Engineer: The target is a DUF1828 domain-containing protein from Acinetobacter: MNNFKGLEDKFKKNNSPQQNTIDGQWTQIRWTPDLITNEQISIGVFLEENGFIHTKFIEDYGRLECVYGNEISSNLELAIDLIEYLLKRDWKKSVSPQLVFDHRGFARGESTQAILEKLFLRAVPFGKAHDVPNDHGDRFPTYRTSNLITDIKSRIFSQIGNDVYNIFPEESWLDIKIGKDVHQIDLPIRPFGTKQIGNINSTIYKTYDKFEVNCLTALTDLQLAKKCGMSDDAVLFTLLPNDYSLSLLPEQEQEKRSNFLKEFEWKLEMNEIVHHKYFEESDISNKILSWAKNSTPLPDLFN

The starting minibinder is: MTPEEKLKEFEEYASRMNGKNAALALKIYKYAVRNGLDDQILALPESVYDEGGGRNFGDKFIDLFLENFYQ

Computed backbone of the complex, before any changes:
Amino acid sequence: MNNFKGLEDKFKKNNSPQQNTIDGQWTQIRWTPDLITNEQISIGVFLEENGFIHTKFIEDYGRLECVYGNEISSNLELAIDLIEYLLKRDWKKSVSPQLVFDHRGFARGESTQAILEKLFLRAVPFGKAHDVPNDHGDRFPTYRTSNLITDIKSRIFSQIGNDVYNIFPEESWLDIKIGKDVHQIDLPIRPFGTKQIGNINSTIYKTYDKFEVNCLTALTDLQLAKKCGMSDDAVLFTLLPNDYSLSLLPEQEQEKRSNFLKEFEWKLEMNEIVHHKYFEESDISNKILSWAKNSTPLPDLFN
Amino acid sequence: MTPEEKLKEFEEYASRMNGKNAALALKIYKYAVRNGLDDQILALPESVYDEGGGRNFGDKFIDLFLENFYQ
């Protein structure tokens, strides 16, 4: 009996050359902050792989602020939000002269994050950090909830292929009725043929306001869904910074976030929402798979 | 209208959008105030009002902003 073959098969599944190389098409994102100068600057990149769009934008505004003044940051944040709005729609029909999506071609690498980091360093000069890092060269990161959800979907797709869409419906938005009014909520996790609902949020944001909003938005959509009778089984998956990353924030901010999370946990418990907290995206992906696997899936081959 | 009345009118319109569109619309309104476009932005809901609810409520507003005012 060949024990090496069984081990070889596990390595192929986890570390095959095909799984170790990601192929995609990348686009540079340029922005014109002042139409009088009409200067285009690169503010980000995105990679499209297997239908998933992974983005990386400027996080440290210091270089831009040196050139364009401190007011640029609010205008850049609006531009990024508009870009994310466009990327979920027919983005190839750009309609604003301030935003340019410049398709640059093929990209390959070990992971979507590795590809984006390499492209960003080469294509986004204003994205280089302005402030001084700690003694080890590190800064508190940003990991946007939208990128977290995309990375989770892509990881699960790499394991189960198109069956990922039985867990994450292609249209995440729902209409719900509260009294006479119709509202829309966004629930990315709705395993087919079940009453399970789930949401995902990141807490890895540089500002407290963004941290707080991302937590409360994820809770509110689940609350509304439960009030409408959609589900007996509601779960929130939260990505937390590890202890080292958290230590990169001021101590007062660390305490403020800790106090908020205690209150947030109480709100989740009162709404009967199960809360799973992890430090790694891969752990969230694995938990979603095991949680959805215990559902009663209905293959829809026969109506 | 006073600035406070303009904001309240726009907030009522934005409250009918989904959470993402509402948040983006409010950022658009702040941009419009900074650029003296607040009266023009307030006129847009009348020209693009959807007659029913739906997942695209507010999308026409954002699209028209991009086409006409984000320049």

Analyst: All structures and outcomes here are computed predictions about the interface, not measurements.

Engineer: Is the first trial, Y70A in the binder, a downgrade from the starting design?

Analyst: Yes, a large predicted downgrade. From a loop near the binder's end, Y70 hydrogen-bonds to target W31 and packs against L82, Q98 and L99. Alanine only grazes target S96 and P97, apparently too small to fill the site.

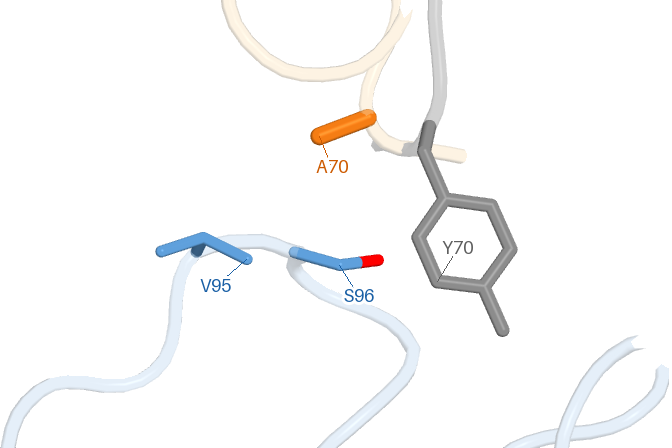
Y70A near target V95 and S96, with the old binder overlaid on the new pose: old side chain gray, new orange, target residues blue. Here and below, any dashes link polar atoms that lie close in one sampled model; only those that persist from model to model count as bonds in the text.

Engineer: After D59P/Y70Q, how well does it bind?

Analyst: Probably far less well than the parent, our best design so far. No reliable pose emerges. Proline could distort helix 4, where D59 forms a salt bridge with target R89, and glutamine lacks tyrosine's ring. Either might be responsible.

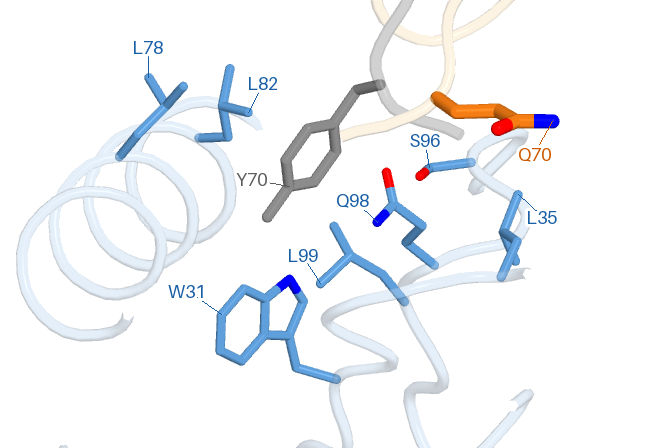
Y70Q among target W31, L82, Q98 and L99.

Engineer: Does I28A improve binding?

Analyst: No, predicted binding is worse. I28, in helix 2, only brushes target L78 and L82, and alanine brushes just L78. Such light contacts explain little; isoleucine may also support the binder's fold.

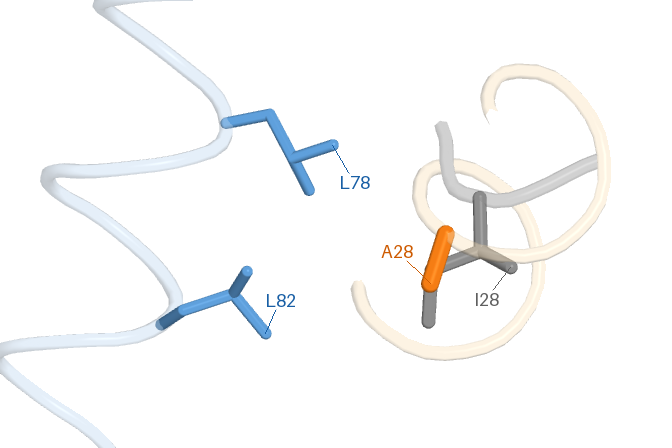
I28A beside target L78 and L82.

Engineer: Does K20E weaken binding?

Analyst: No, predicted binding looks unaffected, and the parent stays. In helix 2, K20 packs on target W173 and pairs with D186, but lies near the like-charged K88. Glutamate gives up those contacts for a salt bridge to target K88, plausibly an even trade.

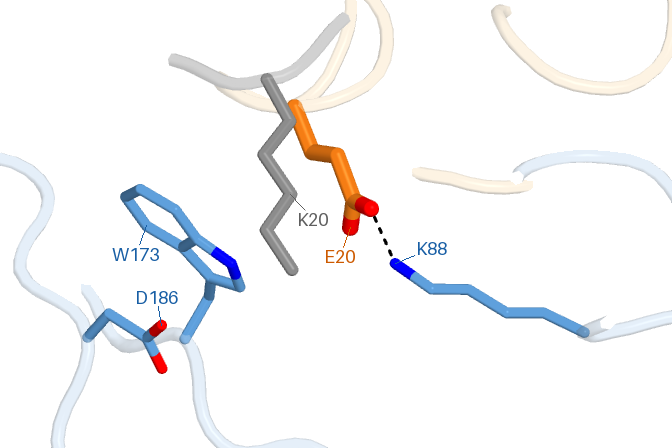
K20E with target K88, W173 and D186.

Engineer: Is Y70F a better binder than the parent?

Analyst: No, it is predicted to be far poorer. Phenylalanine keeps the ring packing and the backbone hydrogen bond to target S96, but has no hydroxyl to bond with target W31. That bond therefore seems important.

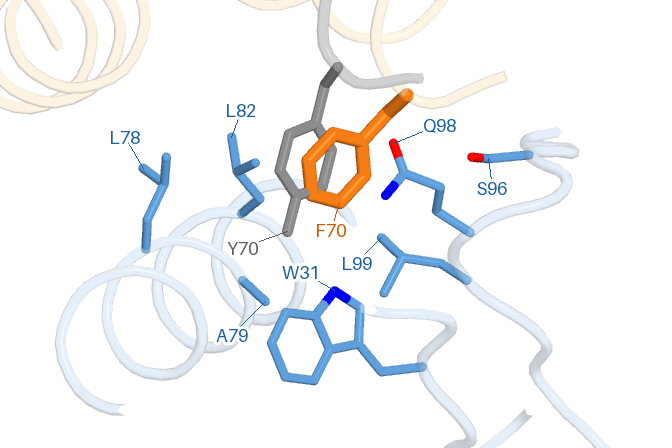
Y70F among target W31, L82, S96, Q98 and L99.

Engineer: Should Y70M count as a downgrade?

Analyst: Yes, a predicted downgrade. Methionine rests against target S96 and Q98, losing the W31 bond and the packing on L82 and L99. The contacts don't explain why it suffers less than phenylalanine.

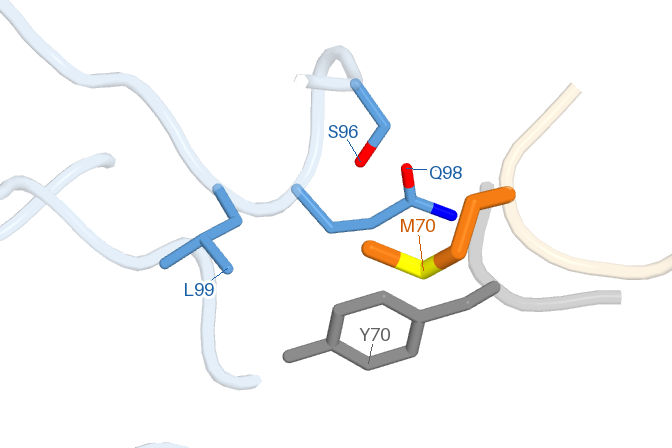
Y70M near target S96, Q98 and L99, with the old binder overlaid on the new pose.

Engineer: How well does N21D/F65R bind?

Analyst: Probably much less well, and its placement is uncertain. N21, in helix 2, hardly touches the target, while F65, in helix 4, packs on target L82. A charge beside that leucine could be costly, but the swaps aren't separated.

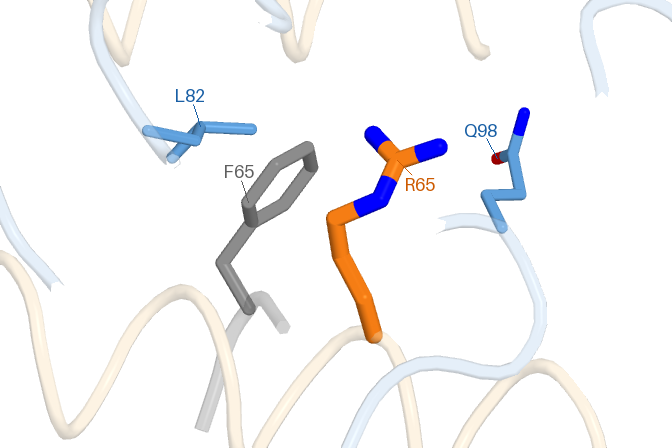
F65R near target L82 and Q98, with the variant overlaid on the earlier pose.

Engineer: Does R34I/E67M make it bind better?

Analyst: No, the prediction is much worse. Isoleucine cannot make R34's hydrogen bond from helix 2 to target N75. In helix 4, methionine only skims target V95, which E67 packs against. Either loss could contribute.

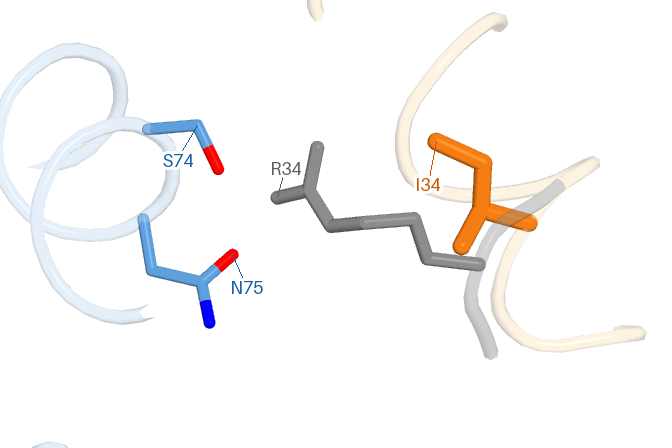
R34I near target S74 and N75.

Engineer: Does R16Y/D59E weaken binding?

Analyst: No, it strengthens predicted binding and becomes the parent. In helix 1, R16 has no stable contact, whereas tyrosine packs on target D181 and H183 and bonds backbone to backbone with Q184. Binder N18 also gains contacts along that strand. E59 gives up the salt bridge to target R89 but packs on Y85, R89 and W173. This trial alone cannot divide the credit.

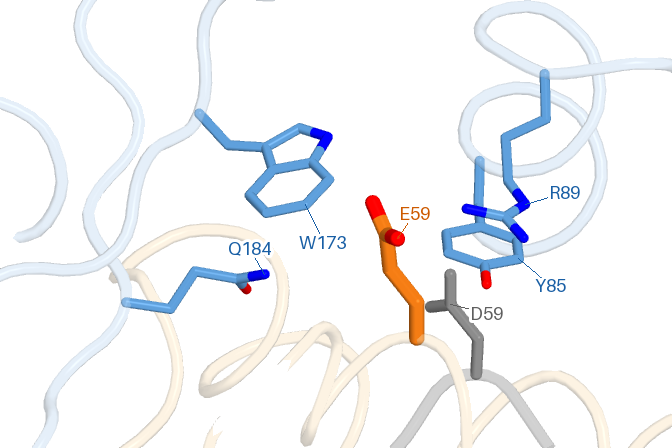
D59E with target Y85, R89, W173 and Q184.

Engineer: Is E59D better than this parent?

Analyst: No, it is predicted to be poorer. Aspartate keeps the backbone hydrogen bond to target Y85 but loses the packing on Y85, R89 and W173. With binder Y16 unchanged, this isolates a benefit from glutamate, probably its longer reach.

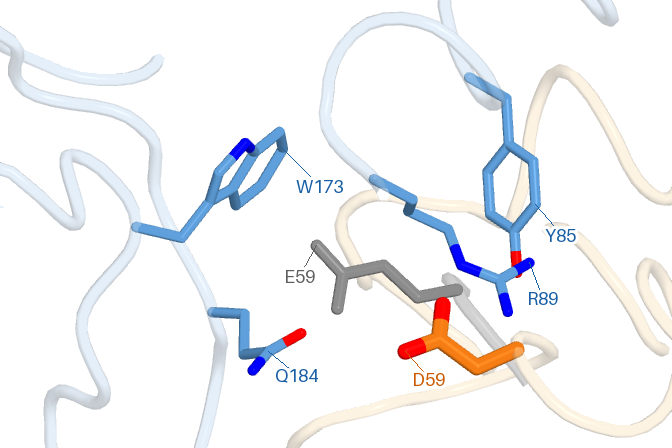
E59D with target Y85, R89, W173 and Q184.

Engineer: Is Y16R/N56P a downgrade?

Analyst: Yes, a computed downgrade. Arginine loses tyrosine's hold on target D181, H183 and Q184. Proline removes N56's faint contacts with target W173 and Q184 and may constrain the binder's loop, so the blame could be shared.

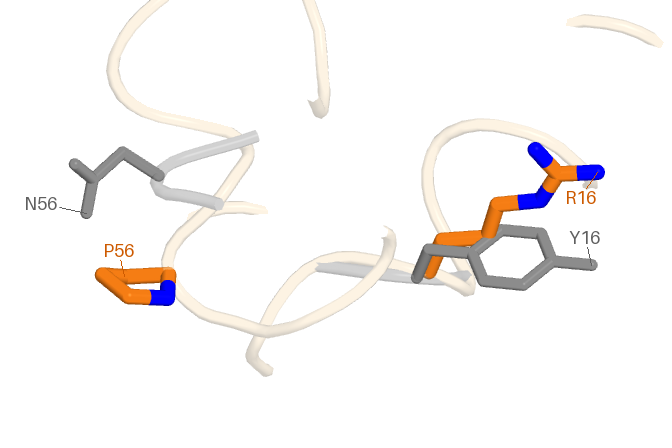
Y16R/N56P, with the old binder overlaid on the new pose and no target residue close enough to draw.

Engineer: After F57R, how well does it bind?

Analyst: Probably better than before, so it becomes the parent. The loop residue F57 has no lasting target contact, while arginine forms a salt bridge with target D175, a likely source of the gain. Binder K20 also pairs with target E84, and binder N21 packs on target W173.

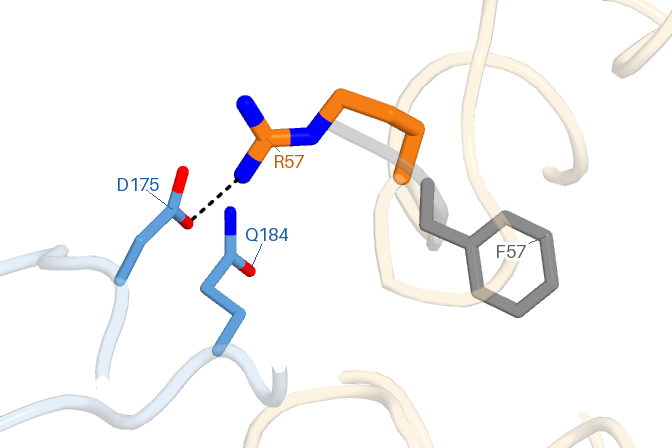
F57R near target D175 and Q184.

Engineer: Does Y70R improve binding?

Analyst: No, predicted binding falls sharply. Arginine packs only on target P97, abandoning tyrosine's contacts with W31, L82, Q98 and L99. A flexible, charged chain seems ill-suited to this largely nonpolar site.

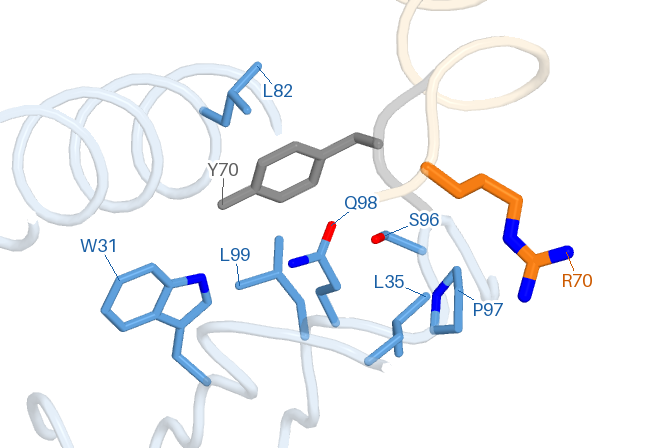
Y70R among target W31, L82, P97, Q98 and L99.

Engineer: Does K8E/Y16R weaken binding?

Analyst: Yes, in the prediction. Position 8, in helix 1, makes no steady contact with either side chain. R16 here retains target H183 and the Q184 backbone bond but loses D181. That hints at a preference for tyrosine, though K8E could act indirectly.

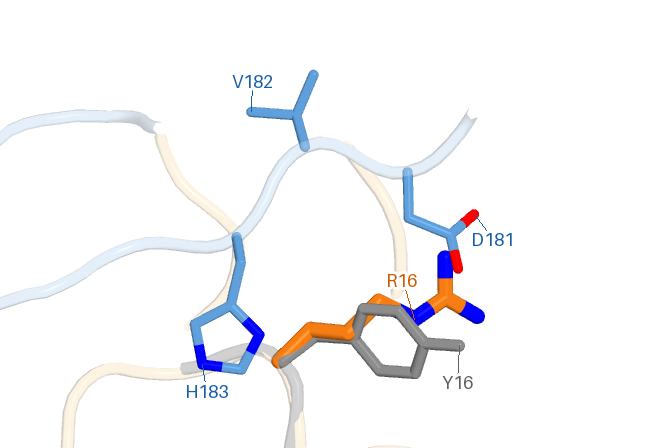
Y16R beside target D181, V182 and H183.

Engineer: Is N21T/Q71S a better binder than the parent?

Analyst: No, it is expected to be poorer. Threonine loosens N21's packing on target W173. At the binder's tip, serine preserves Q71's packing on target P97 and backbone bond to Q98. The contacts point toward position 21, without isolating it.

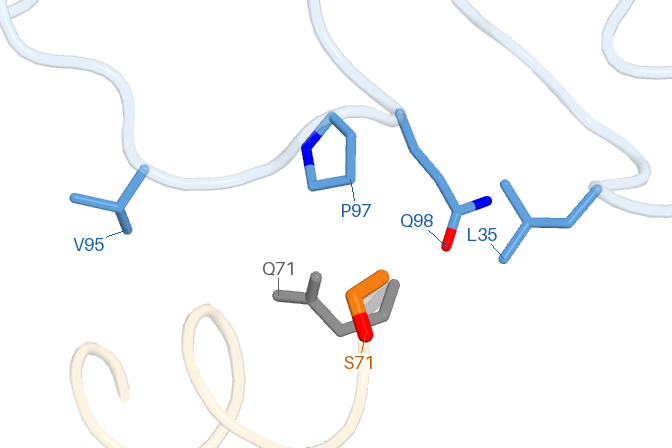
Q71S near target V95, P97 and Q98.

Engineer: Is I62A a downgrade?

Analyst: Yes, a predicted downgrade. Both side chains pack on target Y85 from helix 4, but alanine presumably covers less of the ring. Binder N56 also loses its contacts with target D175, V182 and H183.

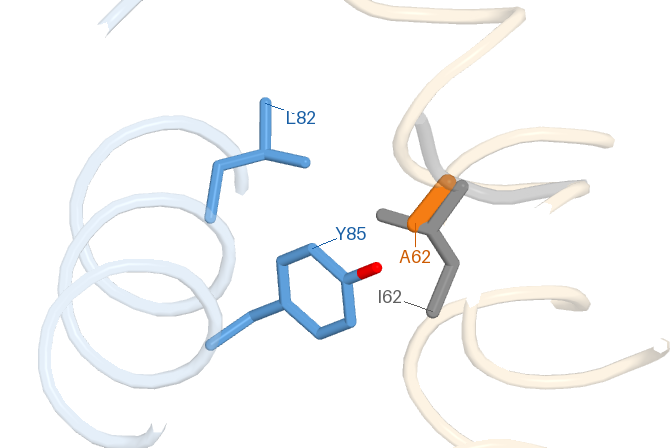
I62A beside target L82 and Y85.

Engineer: How well does E59F/Y70F bind?

Analyst: Probably less well than the parent. F59 keeps the packing but loses the hydrogen bond that E59 now makes to target Q184. F70 adds packing on target A79 yet again lacks the W31 bond. Either missing bond could matter.

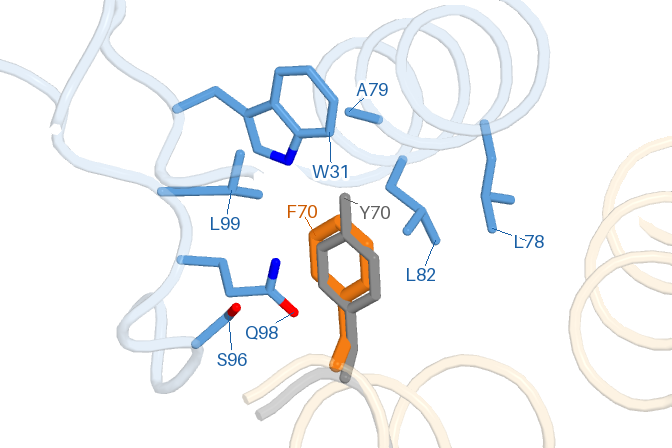
Y70F among target W31, A79, L82, Q98 and L99.

Engineer: Which design is best overall?

Analyst: R16Y/F57R/D59E, predicted to bind far better than the start, with a confidently modelled interface: MTPEEKLKEFEEYASYMNGKNAALALKIYKYAVRNGLDDQILALPESVYDEGGGRNRGEKFIDLFLENFYQ

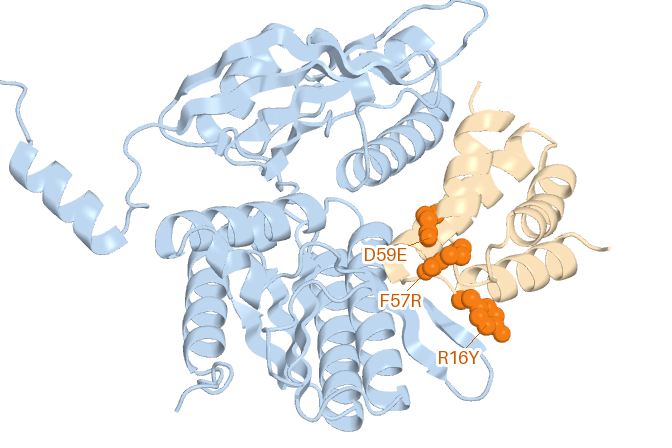
The final complex, target pale blue and binder pale orange, with side chains changed from the start as orange spheres.

Engineer: What does this target want from a binder?

Analyst: The predictions favor tyrosine at binder position 70, with its ring against target L82, Q98 and L99 and its hydroxyl bonded to W31. Every design replacing it fares worse.

They also favor bulky nonpolar side chains along the target helix carrying L78, L82 and Y85. Binder L24, Y31, I62, F65 and L66 provide these, with I28 alongside, though only I28 and I62 are tested singly.

Around the target's strands, they favor glutamate over aspartate at binder 59, reaching target W173, and arginine at binder 57, pairing with target D175. Tyrosine at binder 16, against target D181 and H183, looks helpful but is never tested alone. Binder 20 tolerates either charge in the starting design.

The predictions argue against shrinking binder 28 or 62 to alanine. Less certainly, since these come from paired swaps, they discourage proline at binder 56 or 59, a charge at 65, and losing binder R34's hydrogen bond to target N75.